# Antibody variants against a PPOX class F420-dependent oxidoreductase

The target was a bacterial PPOX class F420-dependent oxidoreductase: MPSLDIPSEVAGFIASHRVARLATADAEGVPHAVPICYVFDGKCIYTALDLKPKRVQGRALKRVRNILQNPKVSLVIDDYSEDWSELAYVQLQGNAHLVDDGHEQKLAEALLREKYHQYETLLESGCTVIKITPTNVVSWGQAR

The starting antibody Fv was: VH: QITLKESGPTLVKPTQTLTLTCTFSGFLLNKPFEEISWIRQPPGKALEWLASIDKKDDKYYNPSLKSRLTVTKDTSKNQVVLTMTNMDPVDTATYYCARNYVFRFDYWGQGTLVTVSS VL: DIQMTQSPSSLSTSVGDRVTITCRASQDVDDGVAWYQQKPGKAPKLLIYDAKFLQSGVASRFSGSGSGTDFTFTISSLQPEDVATYFCQQNYNEPPTFGQGTKLEIK

In silico complex, binder last:
């Protein structure tokens, strides 16, 4: 099957926002949700795990454990405003995998460093990268 | 089909340097959260982690032994090498290499008993 | 370093009995605990990971539970081939550390 065709307005919303909420679950369905920085290349979302230093692993490890047990994930990107006519969100469902290809790894790192200048110094080469391939996207409000 | 095997001397004199080789097959040491680790078990005592090495050639050492340990790899030969300096009779143990995948030791070699004695 | 303390240190029971072994971490390790079986002269074998999940190819009579500091390993119905030493391991912080083990024997 071809990749999911995301409307240009929705793709723009995903690409321009800077924080998403990533939901994962273990094989028993126990949920875990965290904020992430991410990049969208028009087809897939990439997020890096900030596992440095390795000694502080607990929460980041839970994301990895969950994805390896259950690749199905959900992502929410939203705008809040006290003017409720301005509310918007995008909800994305997809499959998550750890990137294991060297070319894809380098491309994902470059895209992340381009979007977040802090990653020029804080993102180590060869860090763990999660790739999320969208399977369904729903938008609401000003994200249309 | 994943296997690991330790090789090296079984008798070492005090103060000498121990060199052990782990030869592995059935995986490539190329995945995220995949490491080869060295773990020892003194007779009748608990296992003690010594060192690990990953695909990026990052090396991790037990802080209590760090000054005595070096781990290296040669992925073209599917080998990981542990060097431990200044051996002492208290270092007598069975030495294992194991694959660590996502923070658990899922495959182990048979181990090799190293005796440190005059 | 996180200390892992097992109880009991040894246990003798009958075939078909339920076996329970506990492990206490000196600080919160979330669900970052694995359980291993080691038969005399053999390498350890991974049975349980992430406190409660069965490793592939491991018999369903083995199970694990717990989070935080208190963890339990259970054999629902002891079999003759289960005679071994069992130990826990935390993977929450480096260095990973192991319990001293519980020696299981059949009466």
């Amino acid at each position: 099957m071809p990749s999911l065709d995301i409307p240009s307005e929705v793709a723009g919303f995903i690409a321009s926002h800077r924080v998403a909420r990533l939901a994962t679950a273990d094989a028993e369905g126990v949920p875990h949700a965290v904020p992430i920085c991410y990049v969208f290349d028009g087809k897939c979302i990439y997020t890096a795990l900030d596992l440095k230093p390795k000694r502080v692993q607990g929460r980041a490890l839970k994301r990895v454990r969950n994805i390896l047990q259950n690749p199905k994930v959900s992502l929410v990107i939203d705008d809040y405003s006290e003017d409720w006519s301005e509310l918007a969100y995008v909800q994305l469902q997809g499959n998550a995998h750890l990137v294991d290809d060297g070319h894809e790894q380098k491309l994902a790192e470059a895209l992340l460093r381009e979007k977040y200048h802090q990653y020029e110094t804080l993102l180590e080469s060869g860090c763990t990268v999660i790739k999320i391939t969208p399977t369904n996207v729903v938008s609401w409000g000003q994200a249309r | 089909q994943i296997t690991l095997k330790e090789s090296g001397p079984t008798l070492v004199k005090p103060t000498q340097t121990l060199t052990l080789t782990c030869t592995f097959s059935g995986f490539l040491l190329n995945k995220p959260f995949e490491e080869i680790s060295w773990i020892r078990q003194p007779p009748g005592k608990a296992l003690e982690w010594l060192a690990s090495i990953d695909k990026k050639d990052d090396k991790y050492y037990n802080p209590s032994l760090k000054s005595r340990l070096t781990v290296t790899k040669d992925t073209s030969k599917n080998q990981v090498v542990l060097t431990m300096t200044n051996m002492d009779p208290v270092d007598t143990a069975t030495y294992y290499c194991a694959r660590n995948y996502v923070f658990r030791f899922d495959y182990w070699g048979q181990g090799t008993l190293v005796t440190v004695s005059s | 370093d996180i200390q892992m303390t097992q109880s009991p240190s040894s246990l003798s029971t009958s075939v078909g009995d339920r076996v329970t072994i506990t492990c206490r971490a000196s600080q919160d390790v979330d669900d970052g605990v694995a359980w291993y079986q080691q038969k005399p002269g053999k390498a350890p074998k991974l049975l349980i990971y992430d406190a409660k999940f069965l490793q592939s190819g491991v018999a369903s009579r083995f199970s694990g539970s717990g989070s935080g500091t208190d963890f339990t390993f259970t054999i629902s119905s002891l079999q003759p081939e289960d005679v071994a030493t069992y130990f826990c391991q935390q993977n929450y912080n480096e260095p990973p550390t192991f319990g001293q083990g519980t020696k299981l024997e059949i009466k």

Numbering is sequential along each chain. Antibody residues are marked heavy or light, and unmarked residues belong to the target. Every structure and effect on binding here was computed, not measured.

The site centred on a helix carrying Lys62, Val64, Arg65, Leu68 and Gln69, and on the preceding loop from Arg55 to Leu61. The heavy chain also reached Leu98 and Thr128, while the light chain extended to the acidic Asp26 and Glu28.

## The helix and its neighbours

The first variant changed heavy phenylalanine 103 to tyrosine, light aspartate 31 to leucine and light asparagine 91 to aspartate. Heavy Phe103 had rested on Leu61, light Asp31 had formed salt bridges with Lys62 and Arg65, and light Asn91 had grazed Leu61 and Arg65. The mutations rendered the binder less potent in prediction than the baseline, meaning the best design so far. No reliable pose emerged, but removing an acid from beside basic residues was a plausible cost.

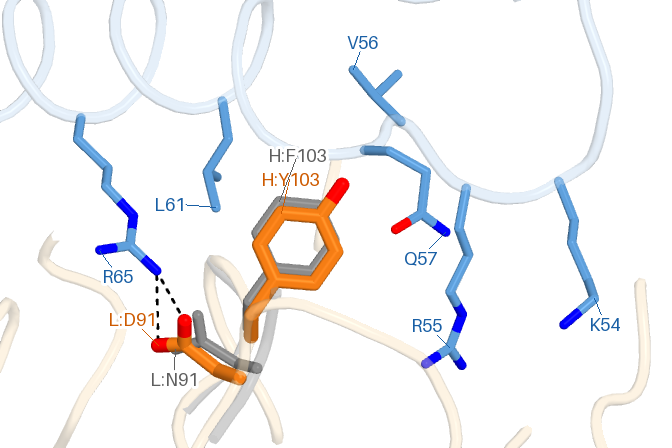
Heavy phenylalanine 103 to tyrosine and light asparagine 91 to aspartate, with old side chains gray, new ones orange, and target residues including Leu61 and Arg65 blue. These views use one predicted model apiece and draw its polar contacts as dashes; a bond that most other predictions lack is treated as absent in the text.

Next came heavy phenylalanine 103 to tryptophan, at the Leu61 contact, with light tyrosine 49 to arginine and light phenylalanine 53 to leucine. Light Tyr49 had brushed Gln69, and light Phe53 had covered Asp26, Ala27, Glu28 and Gln69. The predicted effect on binding was about neutral, and the baseline stayed. In a shifted pose, heavy Trp103 lay against Arg65 and Leu68, light Arg49 still brushed Gln69, and light Leu53 kept Ala27 and Gln69. Light Asp50 lost its salt bridge to Arg65, so gains and losses may have cancelled.

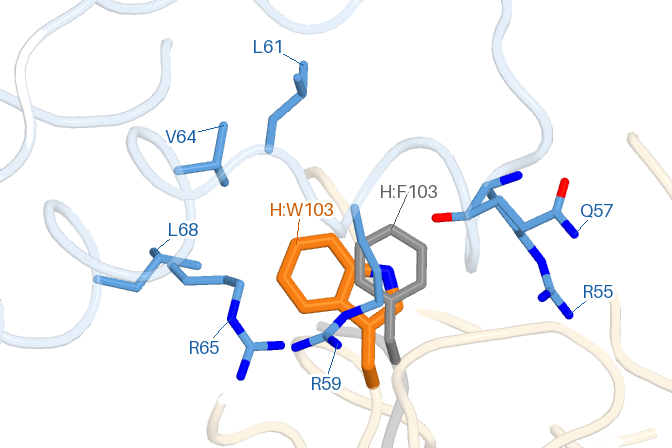
Heavy phenylalanine 103 to tryptophan, with Leu61, Arg65 and Leu68.

Heavy phenylalanine 33 to glycine removed a ring that had nestled against Val64, Leu98 and Thr128. Predicted binding worsened greatly. The antibody could not be placed with confidence, probably because glycine left this largely hydrophobic patch uncovered.

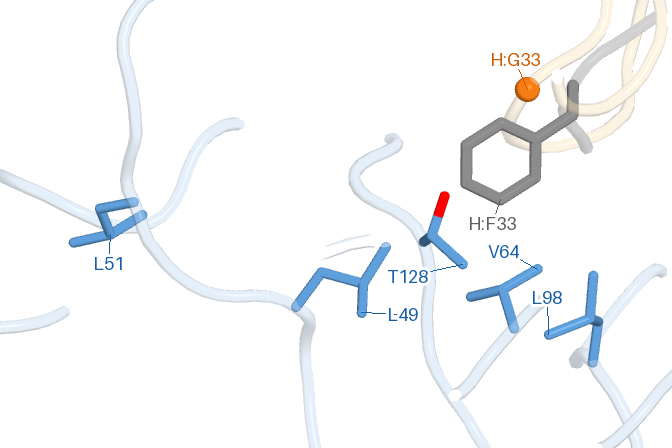
Heavy phenylalanine 33 to glycine, with Val64, Leu98 and Thr128.

Light aspartate 30 to arginine reversed a charge in only marginal contact with Lys62. As modelled, it appeared to impair binding severely. No dependable pose was found, though repulsion from this basic part of the target would explain the loss, since charges act beyond direct contact.

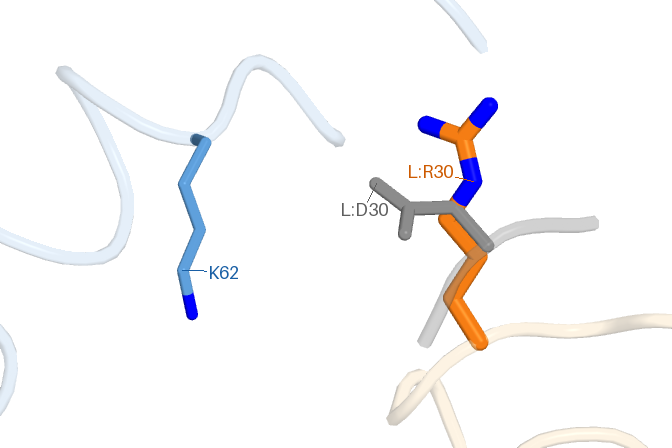
Light aspartate 30 to arginine, with Lys62.

Light asparagine 91 to aspartate, at the fringe of Leu61 and Arg65, was then applied alone. It yielded a predicted binder roughly equivalent to the baseline and was not kept. The acid formed a salt bridge with Arg65, perhaps only repaying the cost of shedding its water. This suggested that the first variant's loss involved its other mutations.

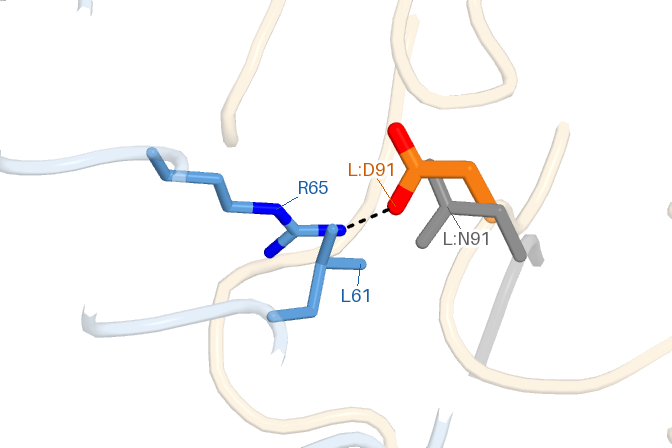
Light asparagine 91 to aspartate, with Leu61 and Arg65.

Another variant combined heavy lysine 56 to serine, light aspartate 31 to glutamine and light phenylalanine 53 to tyrosine. The lysine had hydrogen-bonded to the Gly126 backbone, the aspartate had paired with Lys62 and Arg65, and the ring had covered Asp26 through Glu28 and Gln69. With these in place, predicted binding fell. The pose was uncertain, and although lost polar contacts were a likely cause, no single mutation could be blamed.

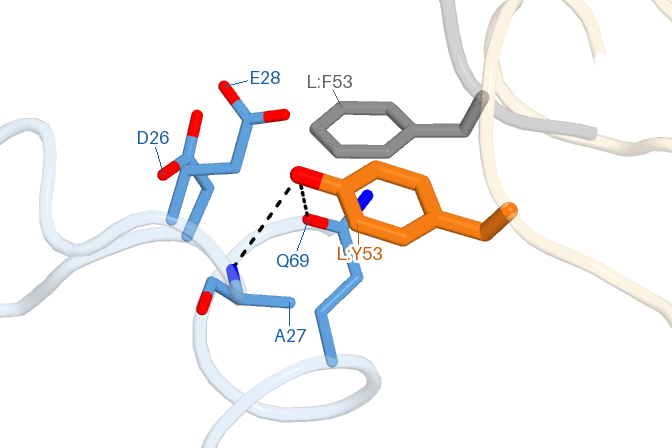
Light phenylalanine 53 to tyrosine, with Asp26, Ala27, Glu28 and Gln69.

## The Val64 patch and the adjoining loop

Heavy phenylalanine 33 to tyrosine added a hydroxyl to the ring lying on Val64, Leu98 and Thr128. It rendered the binder far less potent in prediction. No trustworthy pose resulted; possibly the hydroxyl could not be accommodated in this baseline's arrangement.

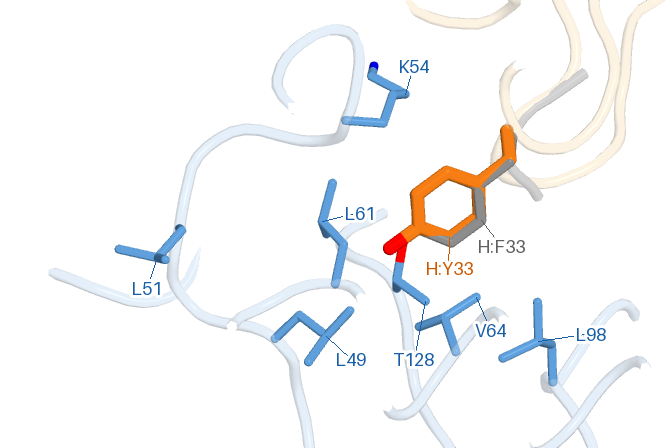
Heavy phenylalanine 33 to tyrosine, with Leu49, Val64, Leu98 and Thr128.

Heavy aspartate 58 to asparagine, heavy tyrosine 60 to serine and heavy phenylalanine 103 to glycine came together. The aspartate had lacked a steady partner, the tyrosine had skimmed Arg55, and the phenylalanine had rested on Leu61. The computed effect on binding was positive, and this variant became the baseline. Of the new residues, only heavy Gly103 reached the target, grazing Gly58. Elsewhere, heavy Pro32 met Thr128 and light Asp30 paired with Arg59. Removing bulk may have let the surfaces settle together.

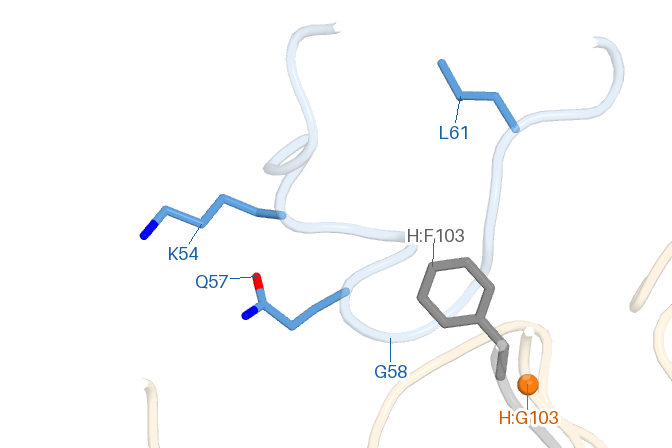
Heavy phenylalanine 103 to glycine, with Gln57, Gly58 and Leu61.

The next variant carried heavy phenylalanine 33 to leucine, light aspartate 30 to tyrosine, light aspartate 50 to glutamate and light phenylalanine 53 to isoleucine. In the new baseline, heavy Phe33 touched Leu51, Ala60, Val64, Leu98 and Thr128. Light Asp30 paired with Arg59 and light Asp50 with Arg65, while light Phe53 kept its original contacts. Predicted binding worsened sharply. As the pose moved, heavy Leu33 held only Val64 and light Ile53 scarcely reached Gln69. Light Tyr30 leaned on Arg59, and light Glu50 preserved the Arg65 salt bridge. Reduced coverage at the former phenylalanine sites probably contributed.

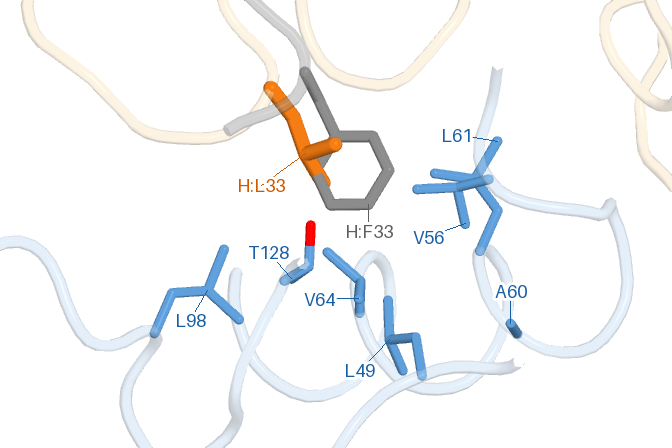
Heavy phenylalanine 33 to leucine, with Ala60, Val64, Leu98 and Thr128.

Heavy phenylalanine 33 to aspartate put a charge where the ring had covered the Val64 patch. In the model it appeared to impair binding greatly. The aspartate hydrogen-bonded to Thr128, but the pose shifted and light Asp30 and light Asp31 lost salt bridges to Arg59. A polar bond seemed a poor substitute for broad hydrophobic contact.

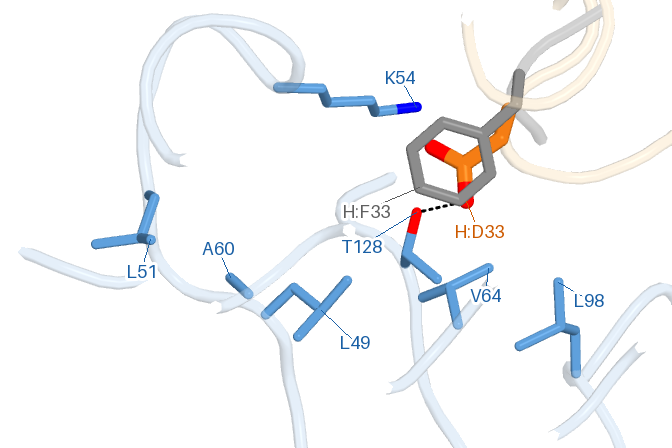
Heavy phenylalanine 33 to aspartate, with Val64, Leu98 and Thr128.

Heavy phenylalanine 33 to tyrosine was then combined with heavy glutamate 35 to alanine, light glycine 32 to tyrosine and light asparagine 93 to glycine. Apart from the ring on the Val64 patch, only light Gly32 had touched the target, faintly, at Arg59. The set yielded a tighter predicted binder and became the baseline.

Heavy Tyr33 lay against Leu49, Gly58, Arg59, Ala60, Val64 and Leu98. Light Tyr32 pressed on Arg59 and Arg65 and hydrogen-bonded to the Ala60 backbone, while heavy Ala35 grazed Gln57 and light Gly93 grazed Val56. The backbones of heavy Gly103 and light Tyr92 bonded to Gly58 and Arg59 respectively, although the Arg59 salt bridges disappeared. No mutation could be credited alone, but tolerance of heavy Tyr33 apparently depended on its surroundings.

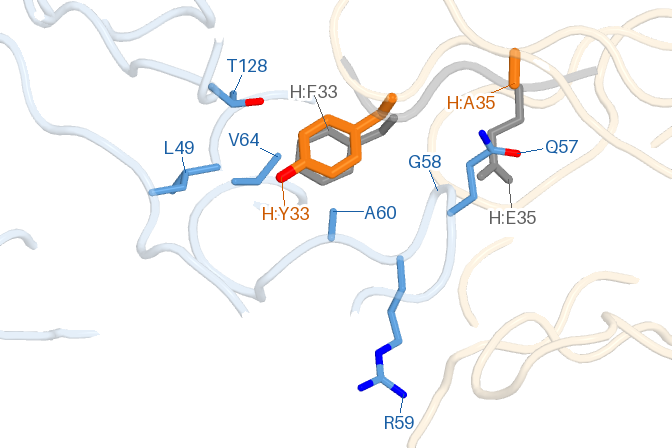
Heavy phenylalanine 33 to tyrosine and heavy glutamate 35 to alanine, with Gln57 through Ala60 and Val64.

Heavy tyrosine 101 to valine replaced a ring that had just reached Leu68. With valine in place, predicted binding fell. It made no lasting target contact, and nearby contacts rearranged, but these changes did not clearly explain the loss.

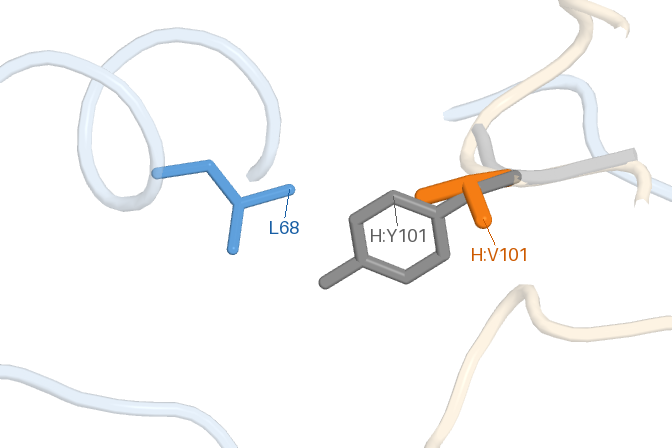
Heavy tyrosine 101 to valine, with Leu68.

Heavy tyrosine 33 to threonine shortened the residue spanning the target loop, Leu49, Val64 and Leu98. It rendered the binder much less potent in the model. Threonine only skimmed Val64 and Leu98, the pose moved, and heavy Lys56 lost its hydrogen bond to Gly126. The side chain was presumably too small to fill the patch.

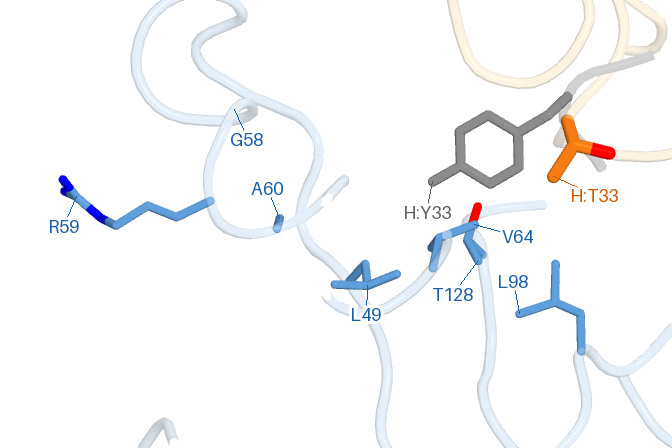
Heavy tyrosine 33 to threonine, with Leu49, Ala60, Val64 and Leu98.

## Around Val56, Gln57 and Gly58

Heavy serine 52 to tyrosine enlarged a residue in slight contact with Gln57. Its predicted effect on binding was positive, and it entered the baseline. The ring settled against Gln57 and Gly58, probably covering loop surface that serine could not reach. Heavy Tyr33 also gained a hydrogen bond to Thr128 while leaving Leu49.

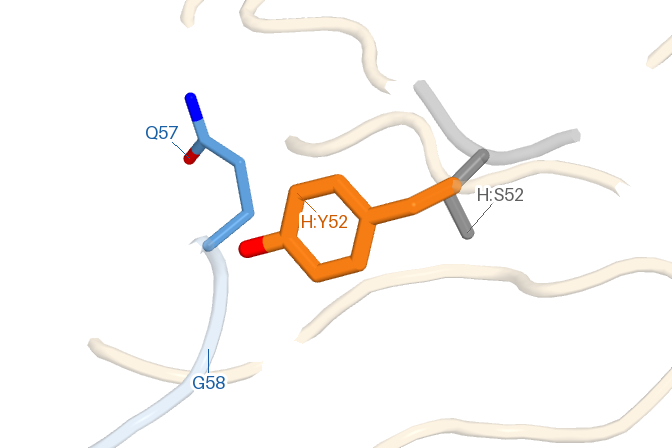
Heavy serine 52 to tyrosine, with Gln57 and Gly58.

A heavy-chain variant changed tyrosine 33 to glycine, glutamate 34 to methionine, tyrosine 52 to serine and asparagine 100 to aspartate. Heavy Tyr33 had covered the Val64 patch and heavy Tyr52 the loop, while the others had no stable contacts. Computed binding worsened greatly. None of the new residues engaged the target steadily, and the shifted pose lost the bond between heavy Gly103 and Gly58. Losing the rings was the likeliest cause.

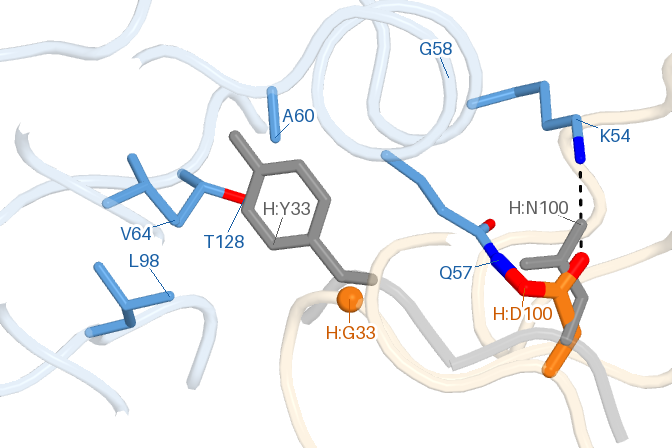
Heavy tyrosine 33 to glycine and heavy asparagine 100 to aspartate, with Gly58, Val64 and Leu98.

Light glutamate 94 to serine trimmed a side chain resting on Val56. As modelled, it appeared to leave binding essentially unaffected, and the baseline stood. Serine hydrogen-bonded to Gln57, perhaps an even trade for the lost contact.

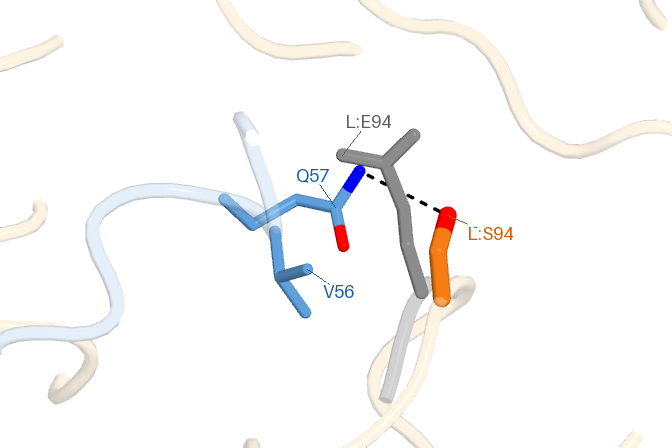
Light glutamate 94 to serine, with Val56 and Gln57.

## The whole interface

The best design overall was: VH: QITLKESGPTLVKPTQTLTLTCTFSGFLLNKPYEAISWIRQPPGKALEWLAYIDKKDNKSYNPSLKSRLTVTKDTSKNQVVLTMTNMDPVDTATYYCARNYVGRFDYWGQGTLVTVSS VL: DIQMTQSPSSLSTSVGDRVTITCRASQDVDDYVAWYQQKPGKAPKLLIYDAKFLQSGVASRFSGSGSGTDFTFTISSLQPEDVATYFCQQNYGEPPTFGQGTKLEIK

It carried heavy Tyr33, Ala35, Tyr52, Asn58, Ser60 and Gly103, together with light Tyr32 and Gly93. Its predicted binding was far better than that of the start, with moderate confidence in the modelled interface.

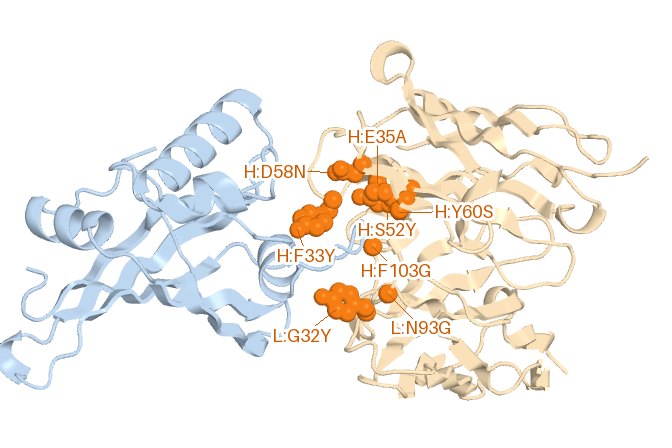
The final complex, with the target pale blue, the binder pale orange and side chains that differ from the start as orange spheres.

The predictions favored an aromatic ring at heavy position 33, over Val64, Leu98 and Thr128: phenylalanine at first, and tyrosine only alongside other mutations. Along the target loop they favored heavy Tyr52 and, as parts of combined changes, a small heavy Gly103 and an aromatic light Tyr32. The best design also kept complementary charges, with light Asp31 and Asp50 facing the basic helix and light Lys52 facing Asp26 and Glu28. Light Phe53 covered that acidic edge, and heavy Lys56 held the Gly126 backbone.

The predictions disfavored small or charged residues at heavy 33, arginine at light 30, valine at heavy 101, and combinations that removed the acid at light 31. An added salt bridge or hydrogen bond was not enough by itself. The favored designs paired broad aromatic coverage with matched charges.